The starting design is a 63-residue minibinder whose two helices, joined by a loop, lie against a largely helical hemerythrin-like domain-containing protein from unclassified Betaproteobacteria.

Target: MDEQHKALVACISSIEQAVAQYDRQAADAAIARLADLAQVHFTLEECLMRILDYPGLAEHADHHMQFSVHLGTLQERFLTTDIFRDRIEFLHQWWDTHVLKQDKSYALHFLKYTAMGKA

Starting binder: PKSFLNEETKKIFEKFYEEFEEILKNIFKKSKKKMSKKKYRKIEEKYEKIMKLFEKLYKRLSQ

This is the structural model for those sequences.
Amino acid sequence: MDEQHKALVACISSIEQAVAQYDRQAADAAIARLADLAQVHFTLEECLMRILDYPGLAEHADHHMQFSVHLGTLQERFLTTDIFRDRIEFLHQWWDTHVLKQDKSYALHFLKYTAMGKA
Amino acid sequence: PKSFLNEETKKIFEKFYEEFEEILKNIFKKSKKKMSKKKYRKIEEKYEKIMKLFEKLYKRLSQ
């Protein structure tokens, strides 16, 4: 899933750049794009976790829901610039933590699953 | 439309699906001899949900 994570980070960076340029219309468009890409990514990731019998699936899906709720707050019409930037920074840090934490645990489970298939 | 995909996003979406399919092929290759019928049904169920999501998103692009 590394390529998907890279694409989502790039999308978050586009939001940050639009905000830095005071281009609210570009920021809103990038947020809508992120919402669609994130929905696809989370759906694919959860499917693989189900296929691999990953025990952390329920917790992971809950984190995905929390992300989606937070992203929805960015789509509210009357946010001040400061609040908007704070929520985008939280989004970026949430994403970094999610990838670091979940990627490691999921990768270890995948290796165990493929080793069992050989044994 | 709040969640409308553009052409660049469609290309990224296709790359997501290609990566997923490659991972799925590797999983099936490695586990073909050990996978139970119960696990196959779970996989089919999730795959169906993915295909429904893709269909919904592409239909929005057509409108």

Both binder helices cover a hydrophobic strip that includes the target's Leu37, Val40, Leu44, Cys47, Leu48 and Ile51, with polar contacts around its edges. Every structure and binding outcome here is computed rather than measured. Each candidate adds mutations to the baseline, the best design so far.

## Candidate 1: p.Glu19Tyr/p.Ile27Val

All told, this variant is predicted to bind the target more weakly. In the baseline, binder Glu19 hydrogen-bonds to the backbone of the target's first three residues and to its Gln4, while binder Ile27 rests on target Ile51, Leu52 and Phe110. Tyrosine lacks the carboxylate for that network, and valine has less reach. Either could matter, but the variant has no reliable pose to inspect.

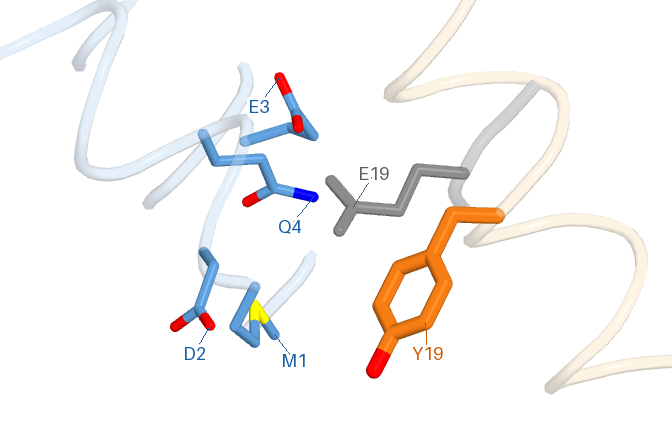
The p.Glu19Tyr site beside target Met1, Asp2, Glu3 and Gln4, with the old side chain gray, the new one orange and target residues blue. Here and below, any dashes link polar atoms that lie close in one sampled model; some don't hold up in repeat predictions, and the text doesn't count them.

## Candidate 2: p.Asn6Ser/p.Phe16Tyr

For this binder, the pair is expected to hinder binding. Binder Asn6 has no lasting target contact, whereas Phe16 nestles among target Gln4, Ala7, Leu37 and Val40. An added hydroxyl may be unwelcome in that mostly nonpolar pocket, though the mutations are not separated and the variant's placement is uncertain.

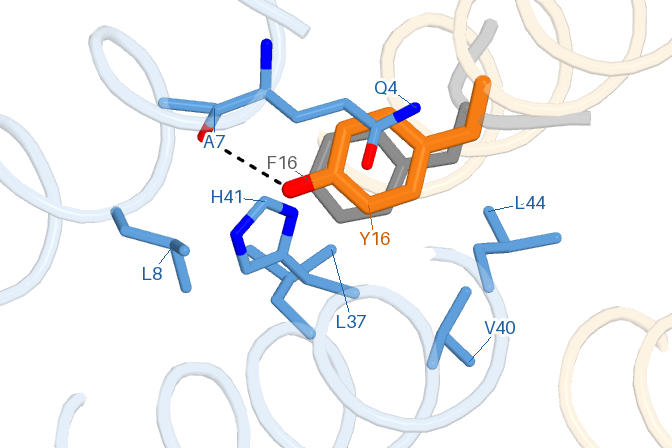
The p.Phe16Tyr site among target Gln4, Ala7, Leu8, Leu37, Val40, His41 and Leu44.

## Candidate 3: p.Arg60Ile

Compared with the baseline, the binder carrying p.Arg60Ile shows a predicted loss of affinity. Arg60, near the end of the binder's second helix, forms a salt bridge with target Asp36. Isoleucine cannot pair with a charge, and no dependable pose emerges, suggesting that the bridge helps hold this end in place.

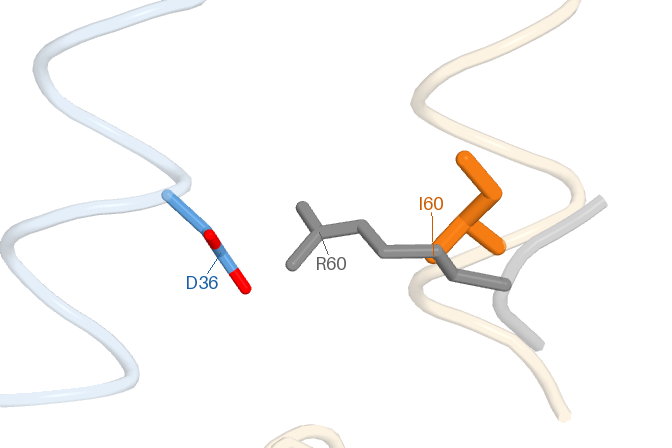
The p.Arg60Ile variant laid onto the earlier design's pose, near target Asp36.

## Candidate 4: p.Lys34Val/p.Phe54Tyr

The computed verdict on these mutations is unfavorable. Lys34, in the binder's loop, hydrogen-bonds to the backbone of target Met116 and touches Gly117, while binder Phe54 lies on target Val40 and Leu44. Valine has no side-chain donor, and tyrosine brings a polar group to a greasy surface. With the pose unresolved, neither can be singled out.

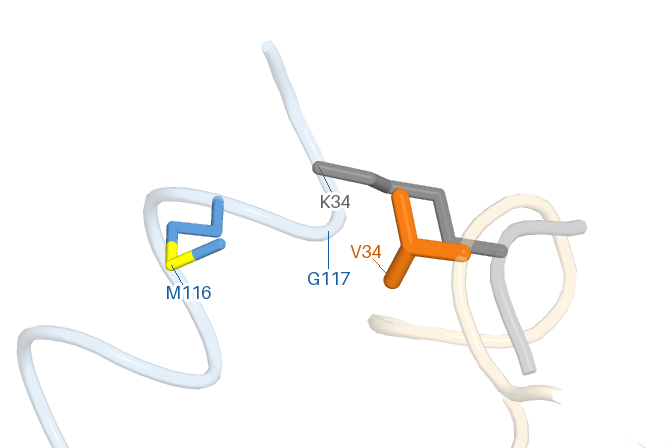
The p.Lys34Val site near target Met116 and Gly117, with the variant laid onto the earlier design's pose.

## Candidate 5: p.Ile12Val/p.Leu53Phe

Modelling places this pair below the baseline. Binder Ile12 leans on target Leu37, and binder Leu53 fits against target Gln39, Val40 and Thr43. Both replacements stay hydrophobic, but one shrinks and the other grows. A gap or crowding could be responsible, although the variant cannot be positioned well enough to tell.

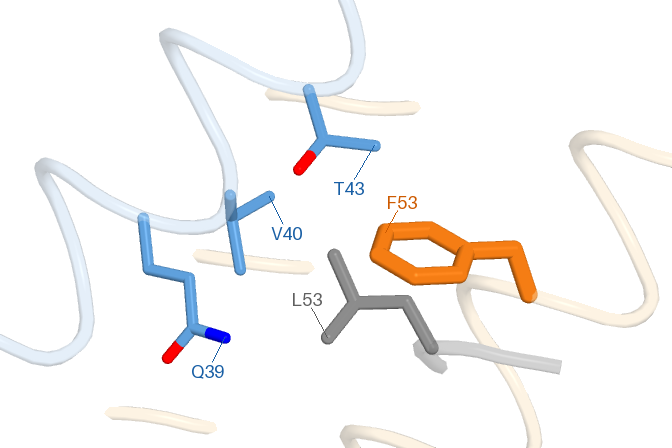
The p.Leu53Phe site beside target Gln39, Val40 and Thr43.

## Candidate 6: p.Phe20Leu/p.Ile23Leu

Overall, weaker binding is predicted for this variant. In the binder's first helix, Phe20 covers target Leu44, Cys47 and Leu48, and Ile23 meets target Met1 and Leu48. Leucine offers less surface than the ring and branches differently from isoleucine. Again there is no trustworthy pose, which hints that shape matters here as well as hydrophobicity.

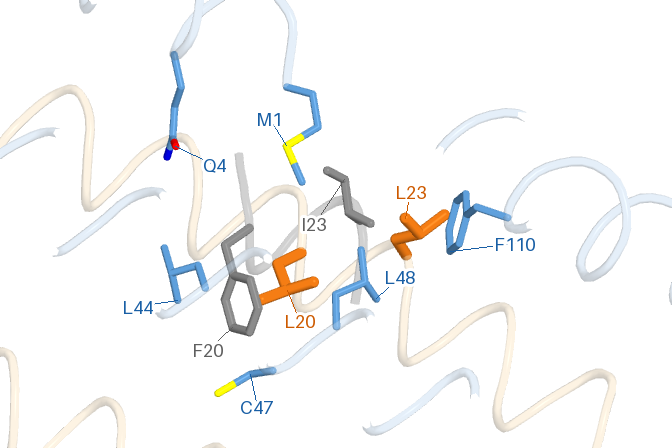
The p.Phe20Leu/p.Ile23Leu sites with target Met1, Gln4, Leu44, Cys47, Leu48 and Phe110.

## Candidate 7: p.Lys46Glu

This mutation is predicted to help binding greatly. Lys46, in the binder's second helix, touches target Cys47 but puts a positive charge close to target Arg50. Glutamate keeps the Cys47 contact, forms a salt bridge with Arg50 and packs against both Arg50 and Ile51.

Nearby, binder Lys42 gains a hydrogen bond to the backbone of target Arg50, and binder Phe28 reaches target Ile51. Turning repulsion into attraction appears to let the whole patch settle. This candidate becomes the baseline.

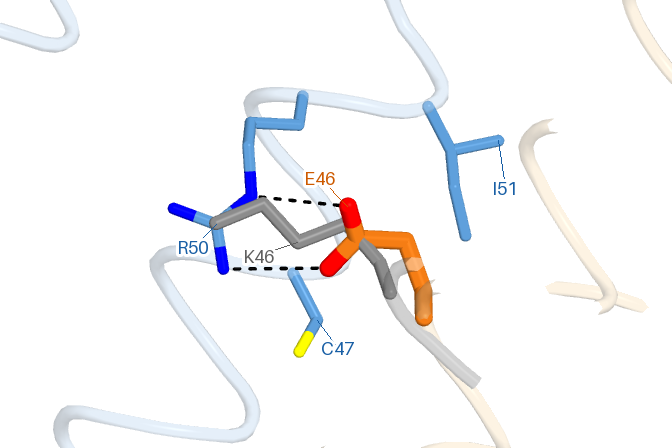
The p.Lys46Glu site beside target Cys47, Arg50 and Ile51.

## Candidate 8: p.Ile50Phe/p.Arg60Tyr

Against the new baseline, this binder shows a drop in predicted affinity. Binder Ile50 sits on target Leu44 and Cys47, and the larger phenylalanine trades Cys47 for Val40. Binder Tyr60 gives up the bridge to target Asp36 with nothing in return. Binder Phe16 and Glu19 also lose hydrogen bonds near the target's N terminus. The result fits the earlier loss of Arg60, though the new ring at position 50 may contribute.

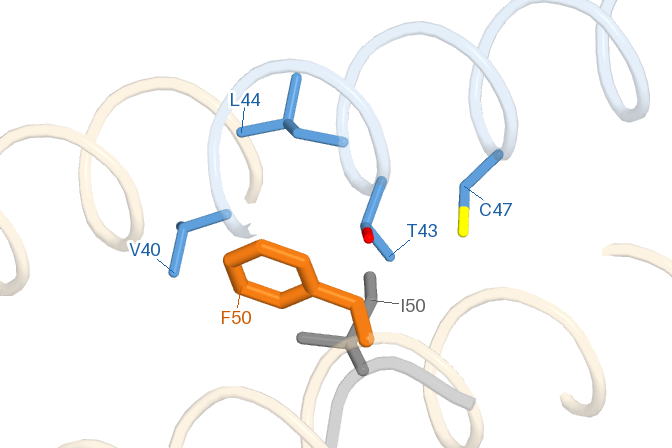
The p.Ile50Phe site with target Val40, Thr43, Leu44 and Cys47.

## Candidate 9: p.Phe13Tyr

The prediction for p.Phe13Tyr is unfavorable. In the baseline, binder Phe13 contacts target Asp36, Leu37 and Val40. Tyrosine keeps the last two but loses Asp36, and farther away binder Phe28 lets go of target Ile51. Perhaps the site has no room for a longer side chain, so the helix adjusts.

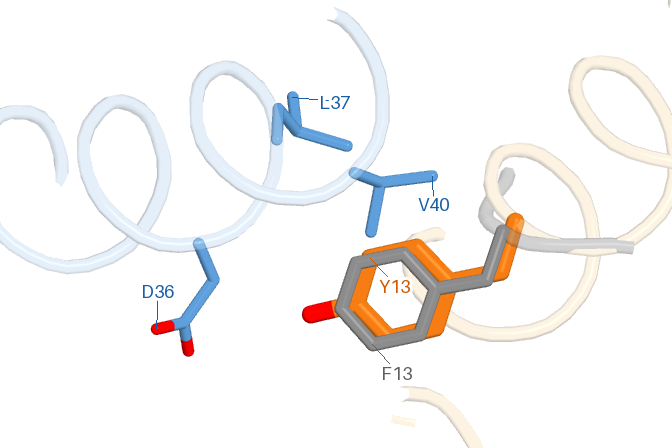
The p.Phe13Tyr site beside target Asp36, Leu37 and Val40.

## Candidate 10: p.Phe13Ala/p.Met35Leu

The calculation puts this pair above the baseline. Of the ring's three partners, binder Ala13 retains only target Val40, but other binder residues gain contacts: Thr9 with target Leu37, Phe16 with target Leu8, and Leu57 with target Asp36. Binder position 35, in the loop, stays clear of the target as either methionine or leucine.

Removing bulk may let the helices seat better, which would fit the tyrosine result, but an indirect effect from the loop cannot be excluded. Both mutations join the baseline.

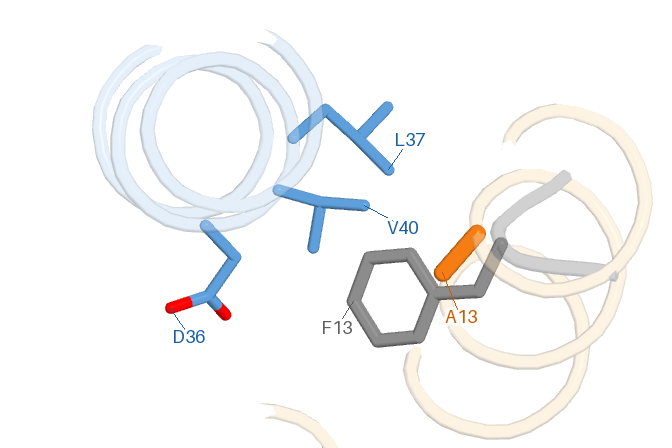
The p.Phe13Ala site beside target Asp36, Leu37 and Val40.

## Candidate 11: p.Lys49Ile/p.Leu57Lys

Taken together, these mutations are predicted to make binding much weaker. Binder Ile49 removes a positive charge near target Arg50 but finds no stable contact. Binder Lys57 only grazes target Asp36, where leucine was packed. Although binder Tyr17 picks up target Val40 and Leu44, binder Leu24, Ile27 and Leu53 lose their respective contacts with target Ile51, Tyr113 and Val40, suggesting a widely disturbed fit.

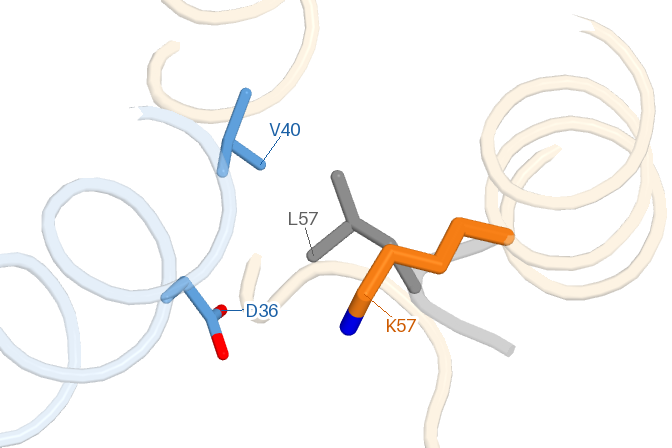
The p.Leu57Lys site near target Asp36 and Val40.

## Candidate 12: p.Leu61Ile

In the model, p.Leu61Ile hinders binding. Leu61, near the binder's C terminus, just brushes target Asp36, and isoleucine makes no regular contact. The salt bridge between binder Glu8 and target Arg33 also disappears. Isoleucine's branching close to the backbone might unsettle the helix end, but the local contacts explain little.

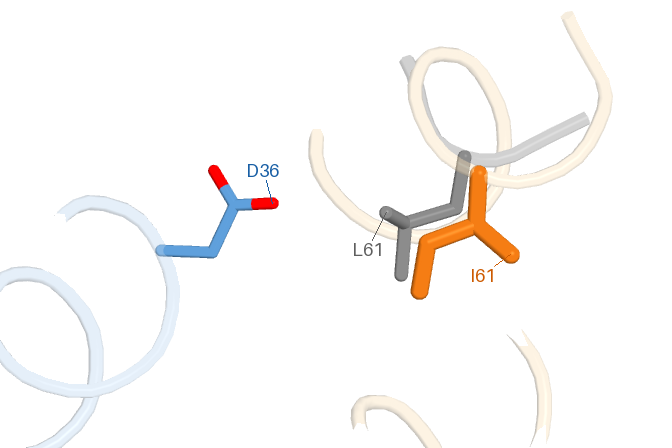
The p.Leu61Ile site near target Asp36.

## Candidate 13: p.Glu14Arg/p.Leu57Lys

Relative to the baseline, this binder shows a large loss of predicted affinity. Binder position 14 is out of contact before and after, while Lys57 loses leucine's hold on target Asp36. The binder shifts, breaking its Glu8 bridge to target Arg33, its Ile27 contact with target Tyr113 and its Lys39 hydrogen bond to target Ile51. Suspicion falls on Lys57, shared with candidate 11, though the charge reversal could also matter.

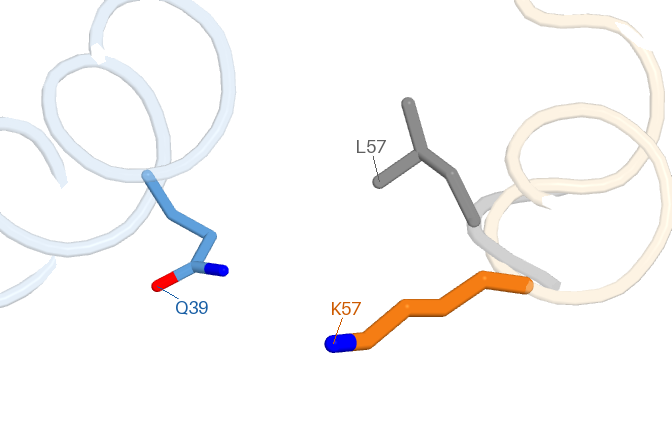
The p.Leu57Lys site near target Gln39, with the old binder laid onto the new pose.

## Candidate 14: p.Tyr40Leu

The computed effect of p.Tyr40Leu on binding is neutral. This position in the binder's second helix makes no sustained target contact with either side chain, so the ring seems dispensable to the interface. The baseline keeps its tyrosine.

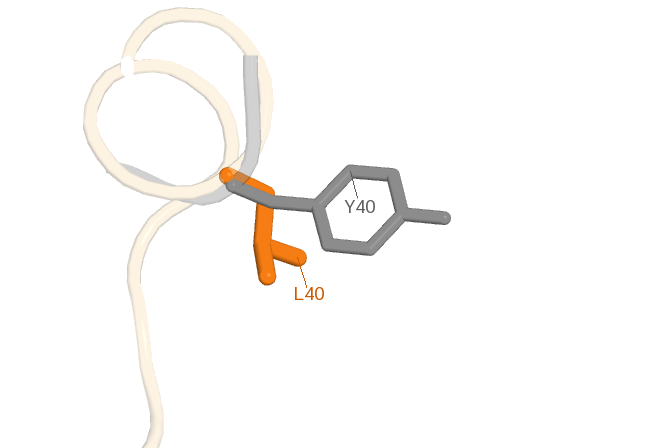
The p.Tyr40Leu site, with no target residue close enough to be drawn.

## Candidate 15: p.Lys49Ile

On its own, p.Lys49Ile is predicted to be about level with the baseline. The binder sheds a like charge near target Arg50 and gains a contact with target Cys47, yet neither brings a clear benefit, and the mutation is not kept. This points to Lys57 as the main liability in candidate 11.

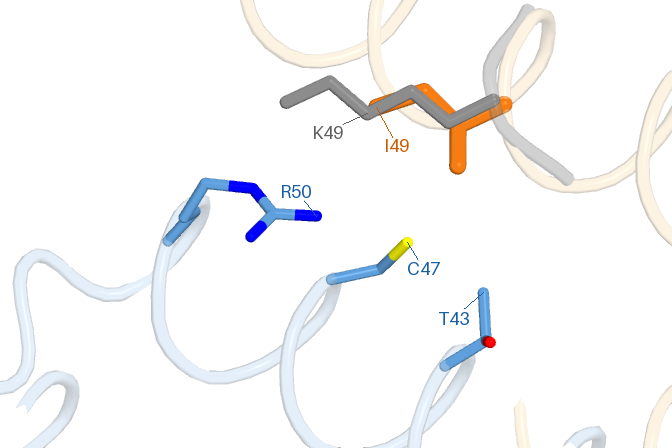
The p.Lys49Ile site beside target Thr43, Cys47 and Arg50.

## Candidate 16: p.Phe28Ile/p.Leu57Lys

On balance, this variant is expected to bind more weakly. Binder Ile28 loses the ring's contact with target Ile51. Binder Lys57 now forms a salt bridge with target Asp36, but the pose moves, and Leu24, Ile27 and Leu53 lose the same contacts as in candidate 11. All three Lys57 variants fall short in the predictions, with or without the bridge, so leucine probably suits this spot better, though lysine is never tried alone.

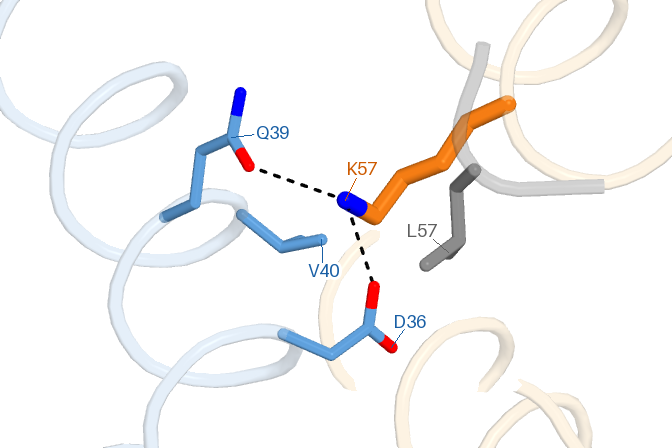
The p.Leu57Lys site with target Asp36, Gln39 and Val40.

## What the predictions favor

The best design is candidate 10, carrying p.Phe13Ala/p.Met35Leu/p.Lys46Glu. Its interface is confidently modelled, and its predicted binding is far better than that of the starting design.

Final binder: PKSFLNEETKKIAEKFYEEFEEILKNIFKKSKKKLSKKKYRKIEEEYEKIMKLFEKLYKRLSQ

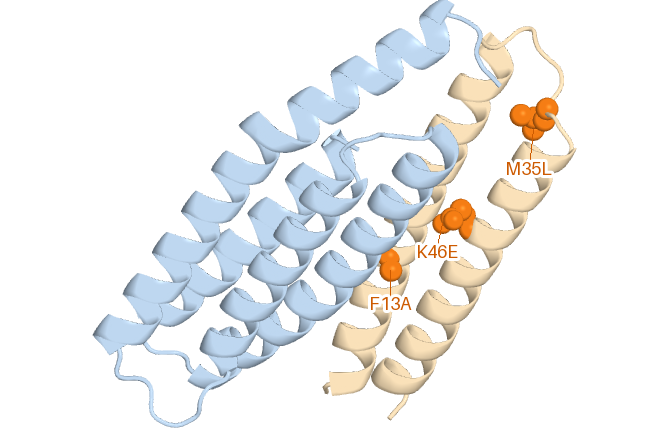
The whole final complex, with the target pale blue, the binder pale orange and the side chains that differ from the start as orange spheres.

The predictions favor well-fitted nonpolar side chains along the target's hydrophobic strip. Binder Phe16 and Phe20 sit at its center, supported by Ile12, Ile23, Ile27, Phe28, Ile50, Leu53 and Phe54. These are changed only in paired mutations, so their individual importance is uncertain. Position 13 seems to prefer a small residue, and leucine is favored at 57 and 61.

At the edges, the clearest preference is for an acidic residue at binder position 46, facing target Arg50. The models also favor keeping binder Arg60 opposite target Asp36 and, less certainly, binder Glu19 at the target's N terminus. Binder positions 40 and 49 tolerate the hydrophobic swaps tried. The changes to avoid are a positive charge at 46, lysine at 57, loss of the charge at 60, and tyrosine in place of phenylalanine on the hydrophobic strip.